# Reading an antibody interface on a cupin protein, edit by edit

The starting design was an antibody Fv, a pair of heavy and light variable domains, modelled against a cupin type-2 domain-containing protein.

Target sequence: MHTARVGTGTRRRAPVPNGPTAEVLVPAGAFEQVAVLHVELPPGAALPEHDHGASQIALIPVAGTVELGHDGKSRTLSAGSVAHIATGERVTLANPGTEPASLMVVASPPEFAGRLESWPEA

Starting design: VH: EVQLQQSGAELVRPGASVKLSCTASGFTFTDFSIHWVKQRPEQGLEWIGRIIPEVGLTRYAPKFQDKATITADTSSNTAYLQLSSLTSEDTAVYYCTREFEFPFSALGYWGQGTTLTVSS VL: DIQMTQTTSSLSASLGDRVTISCRASQDIKLKLNWYQQKPDGTVKLLIYYTSLLHSGVPSRFSGSGSGTDYSLTISNLEQEDIATYFCQQSKSFPFTFGGGTKVEIK

Backbone model:
């Protein structure tokens, strides 16, 4: 069994202006099947089109709202919503609002979490 | 250090098939997509497709859908490009590339290229 | 498919010159524009990603700018080692597509 609390690990920032931050809560090495990250998007933050390599993603808003884009269409998500992103699916993620947004992100298989290690510390 | 070592030059006849290889080192092979790019003299660069090595999932440019087959062997850290029914239009230099750092979709690291000559 | 156009196929400049290479997309690519350098020996390197971000080890005399459909690469102080062909490439959607390249030569 593994437990973690937001704020106790290393927080890293995406290398774009006003980039989202992430903290690995359940690292890839802890369990074979899943990793868990906490992601925070400042107001106006965005990521370009990307996929998650071999991982599928469950994207779980905790606070605030985000826009998730796929195939030129977007949806607004907030607490109580979940999005599943399939392997190889390219998406955009943005917070166009005026308040910060907070997400839990589950990756399976867990390799996606290791891709964030190249991001600079926040 | 990220390195992509490609197989040597090939001279083949029209109608044949060929399989080019790209062996990776200096990174975890299953963590990054591998792409293939064709360069003919005076035609510039053309993206062929990519593979996600961990799961074998591929995507091809429409022009190459019936020409190219991309595979990967995770036990040897090697990606392959197979080209079928070769014609003179397939004479080119072929590059393998590794995708760049998340969240960017760029071709971050390139092999040295493999020259394929299709000649009767 | 998104067509990428580099209208200048070659240019000549003197050492120390400021050189600007243009690239145009057939539709808005929302800053998802990369630049590559191909040396005469065939070696290809990523220079700039996401319009303006320099890849590790790229000299600061290289810069990128643009938005929408119009992008450019600038070399502020041309050096001998910058003799190469420069390609733009969009990463907004598959298939990824390249400009035709701009060859830079020294007068």
């Amino acid at each position: 069994m593994h437990t973690a609390r937001v704020g106790t690990g290393t927080r890293r920032r995406a290398p774009v202006p006003n980039g989202p931050t992430a903290e690995v809560l359940v690292p890839a090495g802890a369990f074979e099947q899943v990793a868990v990250l906490h992601v925070e998007l400042p107001p106006g933050a965005a990521l370009p089109e990307h996929d998650h390599g071999a991982s599928q993603i469950a994207l779980i808003p905790v606070a605030g709202t985000v826009e998730l884009g796929h195939d030129g269409k977007s949806r607004t998500l907030s607490a109580g919503s979940v999005a599943h992103i399939a392997t190889g699916e390219r998406v955009t993620l943005a917070n166009p609002g005026t308040e910060p947004a907070s997400l839990m992100v589950v990756a399976s298989p867990p390799e996606f979490a290791g891709r964030l290690e190249s991001w600079p510390e926040a | 250090e990220v390195q992509l070592q490609q197989s040597g030059a090939e001279l083949v006849r029209p109608g044949a098939s060929v399989k080019l290889s790209c062996t990776a080192s200096g990174f975890t092979f299953t963590d990054f997509s591998i792409h293939w790019v064709k360069q003919r003299p005076e035609q510039g660069l053309e993206w062929i497709g990519r593979i996600i090595p961990e799961v074998g999932l591929t995507r091809y440019a429409p022009k190459f859908q019936d020409k190219a087959t991309i595979t990967a062997d995770t036990s040897s850290n090697t990606a392959y490009l197979q080209l079928s029914s070769l014609t003179s239009e397939d004479t080119a230099v072929y590059y393998c590339t590794r995708e760049f750092e998340f969240p960017f979709s760029a071709l971050g690291y390139w092999g040295q290229g493999t020259t394929l000559t299709v000649s009767s | 498919d998104i067509q990428m156009t580099q209208t200048t196929s070659s240019l000549s400049a003197s050492l120390g010159d400021r050189v600007t290479i243009s690239c145009r997309a057939s539709q808005d690519i929302k800053l998802k524009l990369n630049w590559y350098q191909q040396k005469p020996d065939g070696t290809v390197k990523l220079l700039i990603y996401y319009t303006s971000l320099l890849h590790s080890g790229v000299p600061s005399r290289f810069s990128g700018s643009g938005s929408g459909t119009d992008y450019s690469l600038t070399i502020s102080n041309l050096e001998q080692e910058d003799i190469a062909t420069y390609f733009c490439q969009q990463s907004k959607s598959f298939p990824f597509t390249f400009g035709g390249g701009t060859k830079v030569e020294i007068k």

Residues are numbered sequentially along each chain, without an antibody numbering scheme. All structures and changes in binding described here were computed, and none was confirmed by measurement.

The Fv sat across several target loops and a helical stretch. In CDR-H3, heavy Phe102 lay against target His50, Phe112, Leu116 and Trp119, heavy Pro103 against target Leu47, Pro48 and Trp119, and heavy Phe104 against target Pro15 and Val16. CDR-H1 reached target Arg115, while CDR-H2 covered target Gly53, Ala54 and Thr87. The light chain met target Val16, Pro48, Glu49 and Arg90.

Each round tested one edit on the baseline, the best design up to that point.

## Round 1: Heavy Phe102Leu

Heavy Phe102Leu was predicted to weaken binding severely. The phenylalanine had nestled among target His50, Phe112, Leu116 and Trp119, with its backbone hydrogen-bonded to Trp119. With leucine, the Fv could not be placed reliably. Leucine is hydrophobic too, but this largely aromatic pocket may need a broad, flat ring. The edit was dropped.

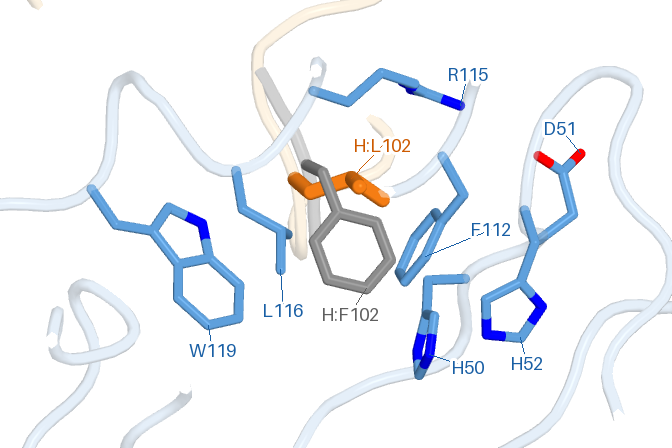
Heavy Phe102Leu near target His50, Phe112, Leu116 and Trp119, with the old side chain gray, the new one orange and target residues blue. Only one of the repeated predictions is pictured each time, with dashes for its possible hydrogen bonds; the text counts only contacts that most of the models share.

## Round 2: Heavy Ser33Asp

Predicted affinity held about level with heavy Ser33Asp. This CDR-H1 serine had made no lasting contact. Aspartate formed a salt bridge with target Arg115 but also approached the negatively charged target Asp51. Among other shifts, heavy Glu99 lost those same two interactions, so one acid seems simply to have replaced another. The baseline was unchanged.

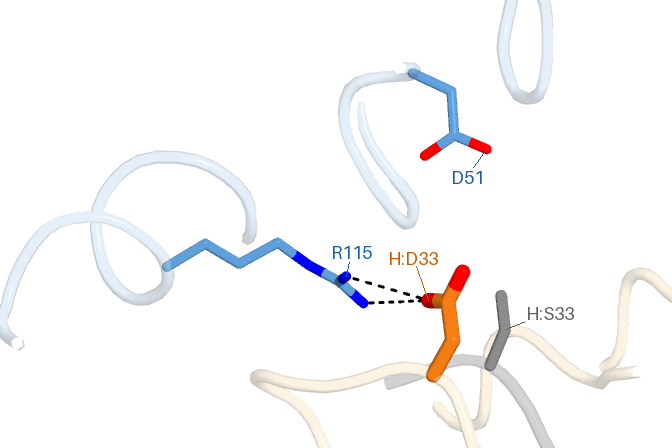
Heavy Ser33Asp with target Asp51 and Arg115.

## Round 3: Light Ser91Ala

Light Ser91Ala was predicted to be harmless, though without benefit. This CDR-L3 residue hydrogen-bonded to target Arg90 through its backbone, and alanine did the same. A main-chain bond can survive a change of side chain, which probably made the hydroxyl dispensable. Serine stayed in the baseline.

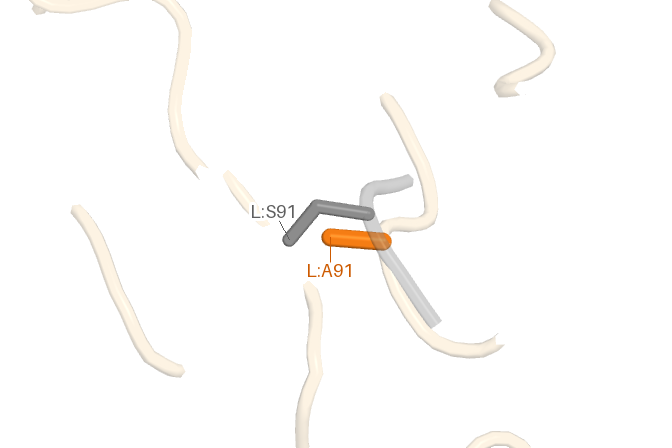
Light Ser91Ala, with no target residue close enough to be drawn.

## Round 4: Light Tyr50Met

The modelled interface improved with light Tyr50Met. In CDR-L2, tyrosine had rested against target Val16 and Pro48, whereas methionine touched only Pro48. A flexible, nonpolar side chain may fit beside that proline more comfortably than a rigid ring, though the contacts alone did not explain the gain. This design became the baseline.

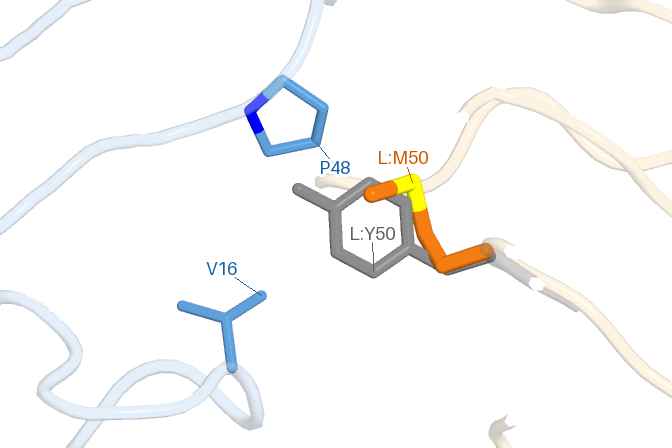
Light Tyr50Met with target Val16 and Pro48.

## Round 5: Heavy Glu101Asp

Heavy Glu101Asp was expected to enhance affinity. This CDR-H3 glutamate had hydrogen-bonded to target Ser118 in the starting design, but in the current baseline it only grazed that residue, as did aspartate. The edit kept the charge and shortened the side chain, and no new contact accounted for the benefit. It was carried forward alongside light Met50.

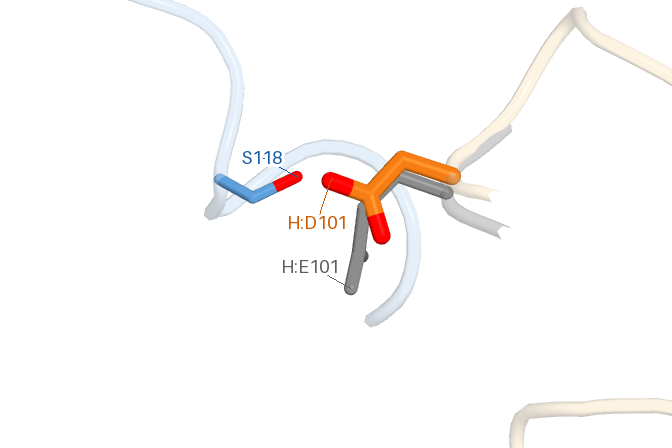
Heavy Glu101Asp beside target Ser118.

## Round 6: Heavy Phe104Leu

With heavy Phe104Leu, predicted affinity fell sharply. Phenylalanine had spanned target Pro15 and Val16, while leucine reached only Val16. A few contacts appeared elsewhere, but heavy Pro103 left target Pro48, and salt bridges were lost from heavy Glu99 to target Arg115 and from light Lys92 to target Glu49. The ring may have helped seat the whole loop, and it was retained.

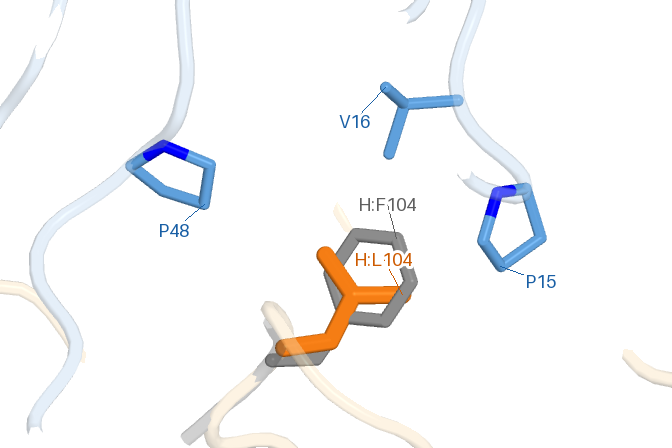
Heavy Phe104Leu with target Pro15, Val16 and Pro48.

## Round 7: Light Ser93Gly

Light Ser93Gly was predicted to be harmful. Both residues only skimmed target Arg90, and heavy Pro103 even regained a contact with target Trp119, so the contacts offered no explanation. Glycine gives a backbone more freedom and may have loosened CDR-L3. The edit was set aside.

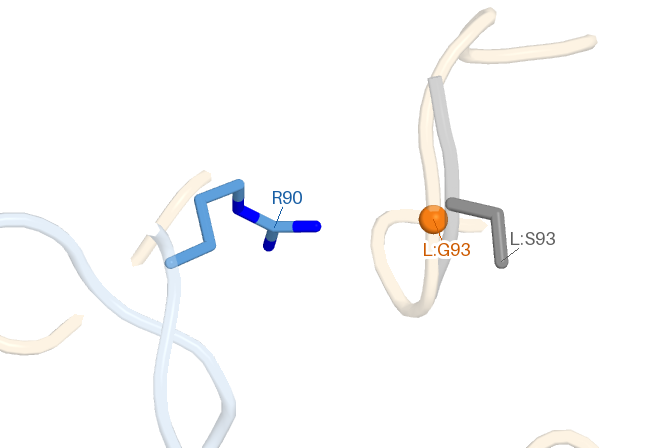
Light Ser93Gly beside target Arg90.

## Round 8: Heavy Pro103Lys

The modelled interface deteriorated badly with heavy Pro103Lys. Proline had sat against target Leu47 and Pro48, and the lysine variant had no dependable binding position. The edit removed a backbone constraint and brought a long, charged side chain to a nonpolar patch; either could have disrupted the fit. The baseline kept proline.

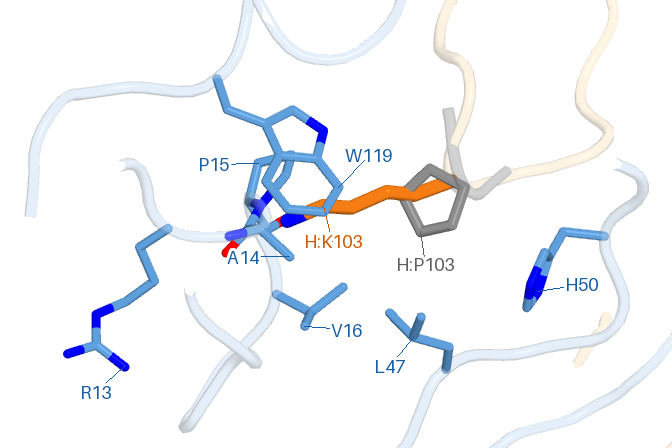
Heavy Pro103Lys laid onto the earlier design's pose, with target residues including Pro15, Val16, Leu47, His50 and Trp119.

## Round 9: Light Lys32Tyr

Light Lys32Tyr was expected to reduce affinity. This CDR-L1 lysine had lain along target Pro48 and Glu49, forming a salt bridge with the latter. Tyrosine still touched Pro48 but hydrogen-bonded to the backbone of Glu49 instead. Light Lys92 lost its bonds to target Glu49 and Arg90, and heavy Glu99 lost its bridge to target Arg115. The bulky ring may have nudged the partners out of alignment. It was not adopted.

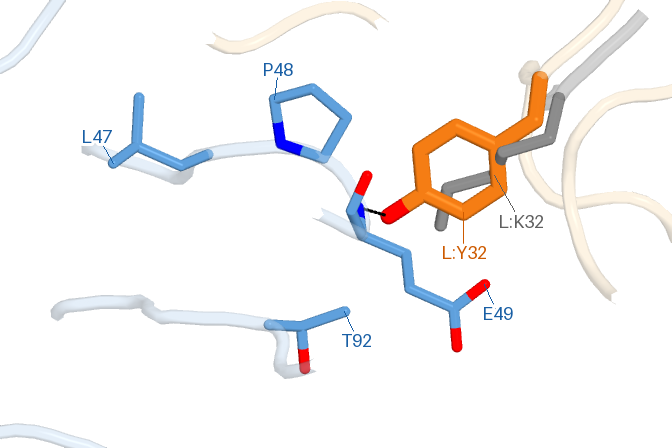
Light Lys32Tyr with target Leu47, Pro48, Glu49 and Thr92.

## Round 10: Heavy Phe102Ile

A large drop in predicted affinity followed heavy Phe102Ile. In this baseline, phenylalanine touched target Arg115 as well as His50, Phe112, Leu116 and Trp119. Isoleucine, like leucine, left the placement of the Fv uncertain, adding to the evidence that hydrophobicity alone was insufficient here. The baseline stood.

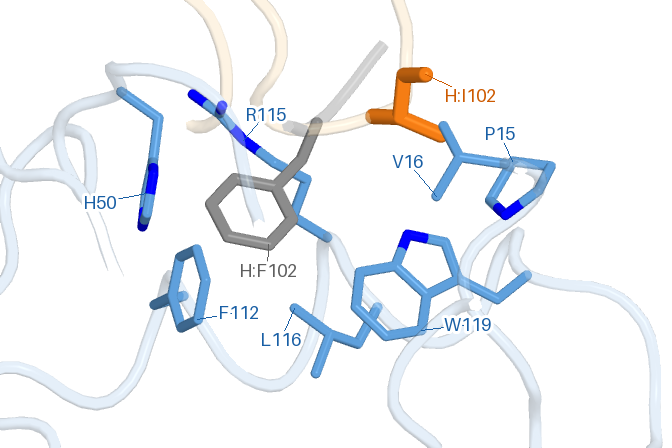
Heavy Phe102Ile with target residues including His50, Phe112, Arg115, Leu116 and Trp119.

## Round 11: Heavy Phe102Pro

Heavy Phe102Pro was predicted to be very harmful. No trustworthy model of the complex emerged. Proline's small ring is a poor substitute for an aromatic one, and it also lacks the backbone NH that other residues can offer to a hydrogen bond. The missing aromatic ring, common to all three substitutions, was the simplest explanation. Phenylalanine remained.

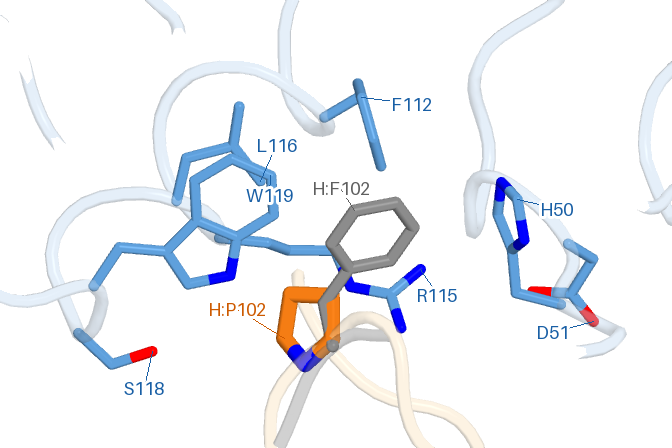
Heavy Phe102Pro with target residues including His50, Phe112, Leu116 and Trp119.

## Round 12: Light Phe96Ser

Light Phe96Ser was predicted to weaken binding greatly. This CDR-L3 phenylalanine had only brushed target Arg90, yet with serine the Fv found no convincing position. So slight a contact could hardly explain the loss. Residues at this end of CDR-L3 often lie between the heavy and light domains, so the ring may have supported the binding site from within. The edit was discarded.

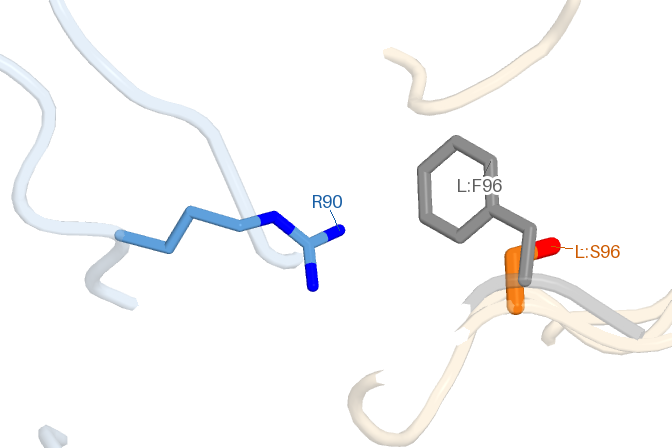
Light Phe96Ser laid onto the earlier design's pose, beside target Arg90.

## Round 13: Light Lys32Asn

Predicted affinity rose with light Lys32Asn. Asparagine gave up lysine's packing against target Pro48 and Glu49 and replaced the salt bridge with a hydrogen bond to Glu49. Meanwhile, heavy Pro103 gained contact with target Trp119, and light Phe96 settled against target Arg90. Tyrosine had also removed the charge, so the advantage more likely came from a compact polar side chain that allowed closer seating. Asparagine joined light Met50 and heavy Asp101 in the baseline.

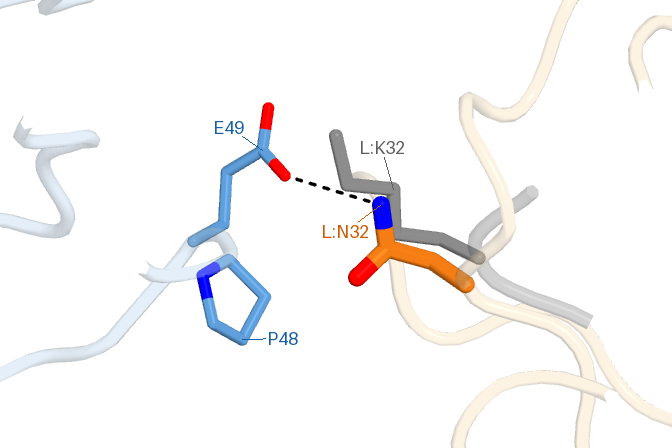
Light Lys32Asn with target Pro48 and Glu49.

## Round 14: Heavy Ser105Gly

The modelled interface deteriorated with heavy Ser105Gly. This CDR-H3 serine had hydrogen-bonded to target Arg90 and to the backbone of target Glu49, whereas glycine made no persistent contact. The contacts just gained by heavy Pro103 and light Phe96 also vanished. The small hydroxyl appeared to tie two target loops to the antibody, and serine was kept.

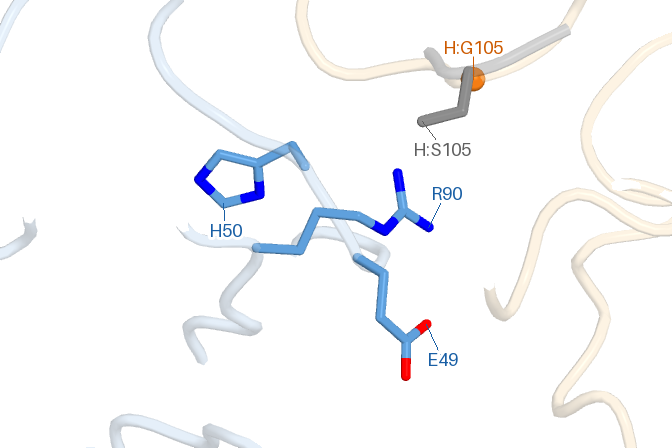
Heavy Ser105Gly with target Glu49, His50 and Arg90.

## Round 15: Heavy Asp101Gly

Heavy Asp101Gly left predicted affinity essentially unchanged. Aspartate had made only a glancing contact with target Ser118, and glycine made no stable one. This suggested that the earlier gain came more from removing glutamate than from anything aspartate supplied. The baseline retained aspartate.

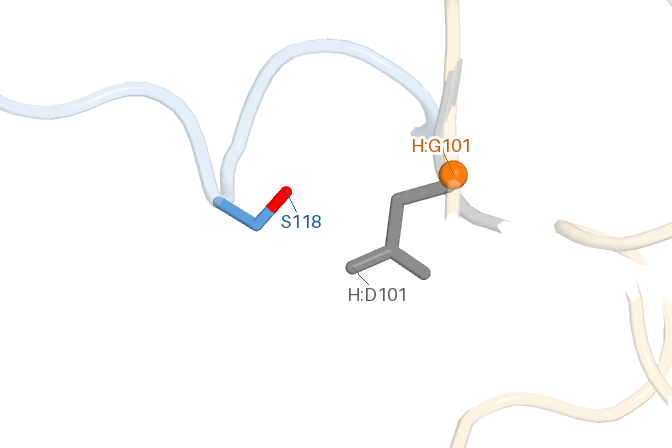
Heavy Asp101Gly beside target Ser118.

## Round 16: Light Ser93Trp

Light Ser93Trp was predicted neither to strengthen nor to weaken binding appreciably. Serine had been at the fringe of target Arg90, while tryptophan reached out to target Asp71 and Gly72. Covering this extra surface brought no evident reward. Tolerance of so large a residue fitted the idea that glycine's drawback had been flexibility. The edit was not carried forward.

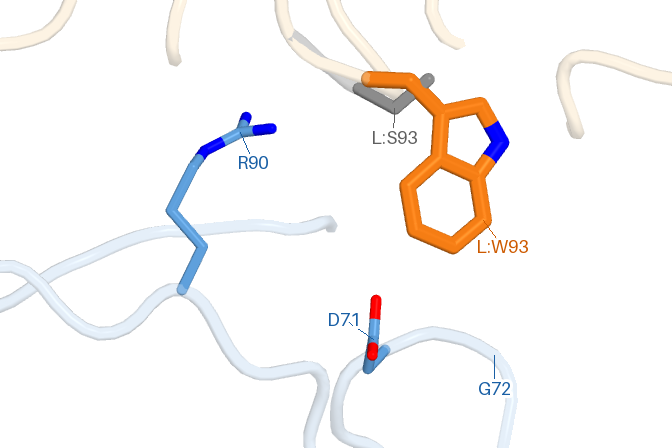
Light Ser93Trp with target Asp71, Gly72 and Arg90.

## Round 17: Heavy Pro103Lys

Repeated on the newer baseline, heavy Pro103Lys was again expected to reduce affinity drastically. Proline by now touched target His50 and Trp119 as well as Leu47 and Pro48. Lysine once more left the binding position unresolved, so the improvement at light Asn32 had not made this site more forgiving. Proline stayed.

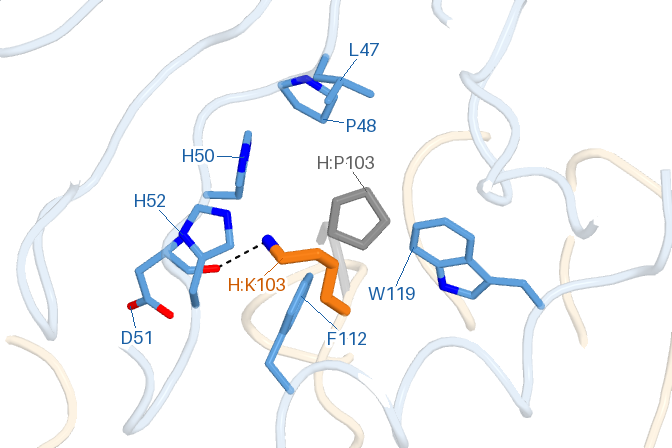
Heavy Pro103Lys with target residues including Leu47, Pro48, His50 and Trp119.

## The final design

The best design was the baseline set in round 13, carrying light Tyr50Met, heavy Glu101Asp and light Lys32Asn. It was predicted to bind far more strongly than the starting design, and its interface was modelled with confidence.

Final design: VH: EVQLQQSGAELVRPGASVKLSCTASGFTFTDFSIHWVKQRPEQGLEWIGRIIPEVGLTRYAPKFQDKATITADTSSNTAYLQLSSLTSEDTAVYYCTREFDFPFSALGYWGQGTTLTVSS VL: DIQMTQTTSSLSASLGDRVTISCRASQDIKLNLNWYQQKPDGTVKLLIYMTSLLHSGVPSRFSGSGSGTDYSLTISNLEQEDIATYFCQQSKSFPFTFGGGTKVEIK

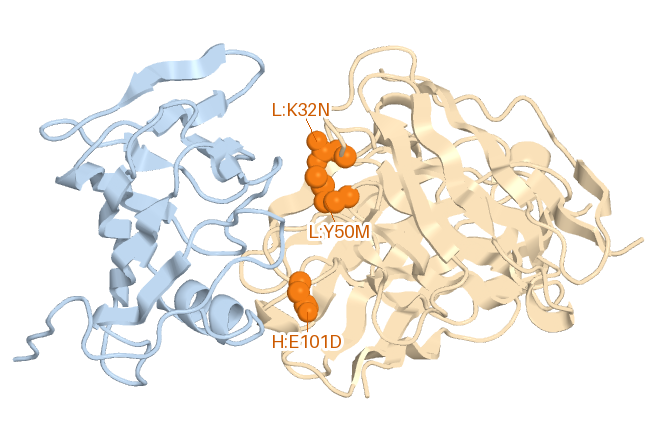
The whole final complex, with the target pale blue, the Fv pale orange and the side chains that differ from the start as orange spheres.

## What this target wants from a binder

The predictions favored an interface built around CDR-H3. Heavy position 102 needed its aromatic ring among target His50, His52, Phe112, Leu116 and Trp119. Heavy position 103 preferred compact, rigid proline against target Leu47 and Pro48, and heavy position 104 preferred phenylalanine across target Pro15 and Val16. Heavy Ser105 supplied a small polar link to target Glu49 and Arg90.

On the light chain, the models favored flexible, nonpolar Met50 beside target Pro48, a short amide at position 32 facing target Glu49, and the ring of Phe96 near target Arg90. At heavy position 101, aspartate outperformed glutamate, and glycine did about as well as aspartate. Light positions 91 and 93 accepted alanine and tryptophan, respectively, without gain.

The predictions argued against aliphatic replacements for the CDR-H3 phenylalanines, lysine at heavy 103, tyrosine at light 32, serine at light 96, and glycine at heavy 105 or light 93. Another acid near target Arg115 offered no net benefit. Overall, they favored preserving the central rings and trimming selected side chains around them, even at the cost of a salt bridge.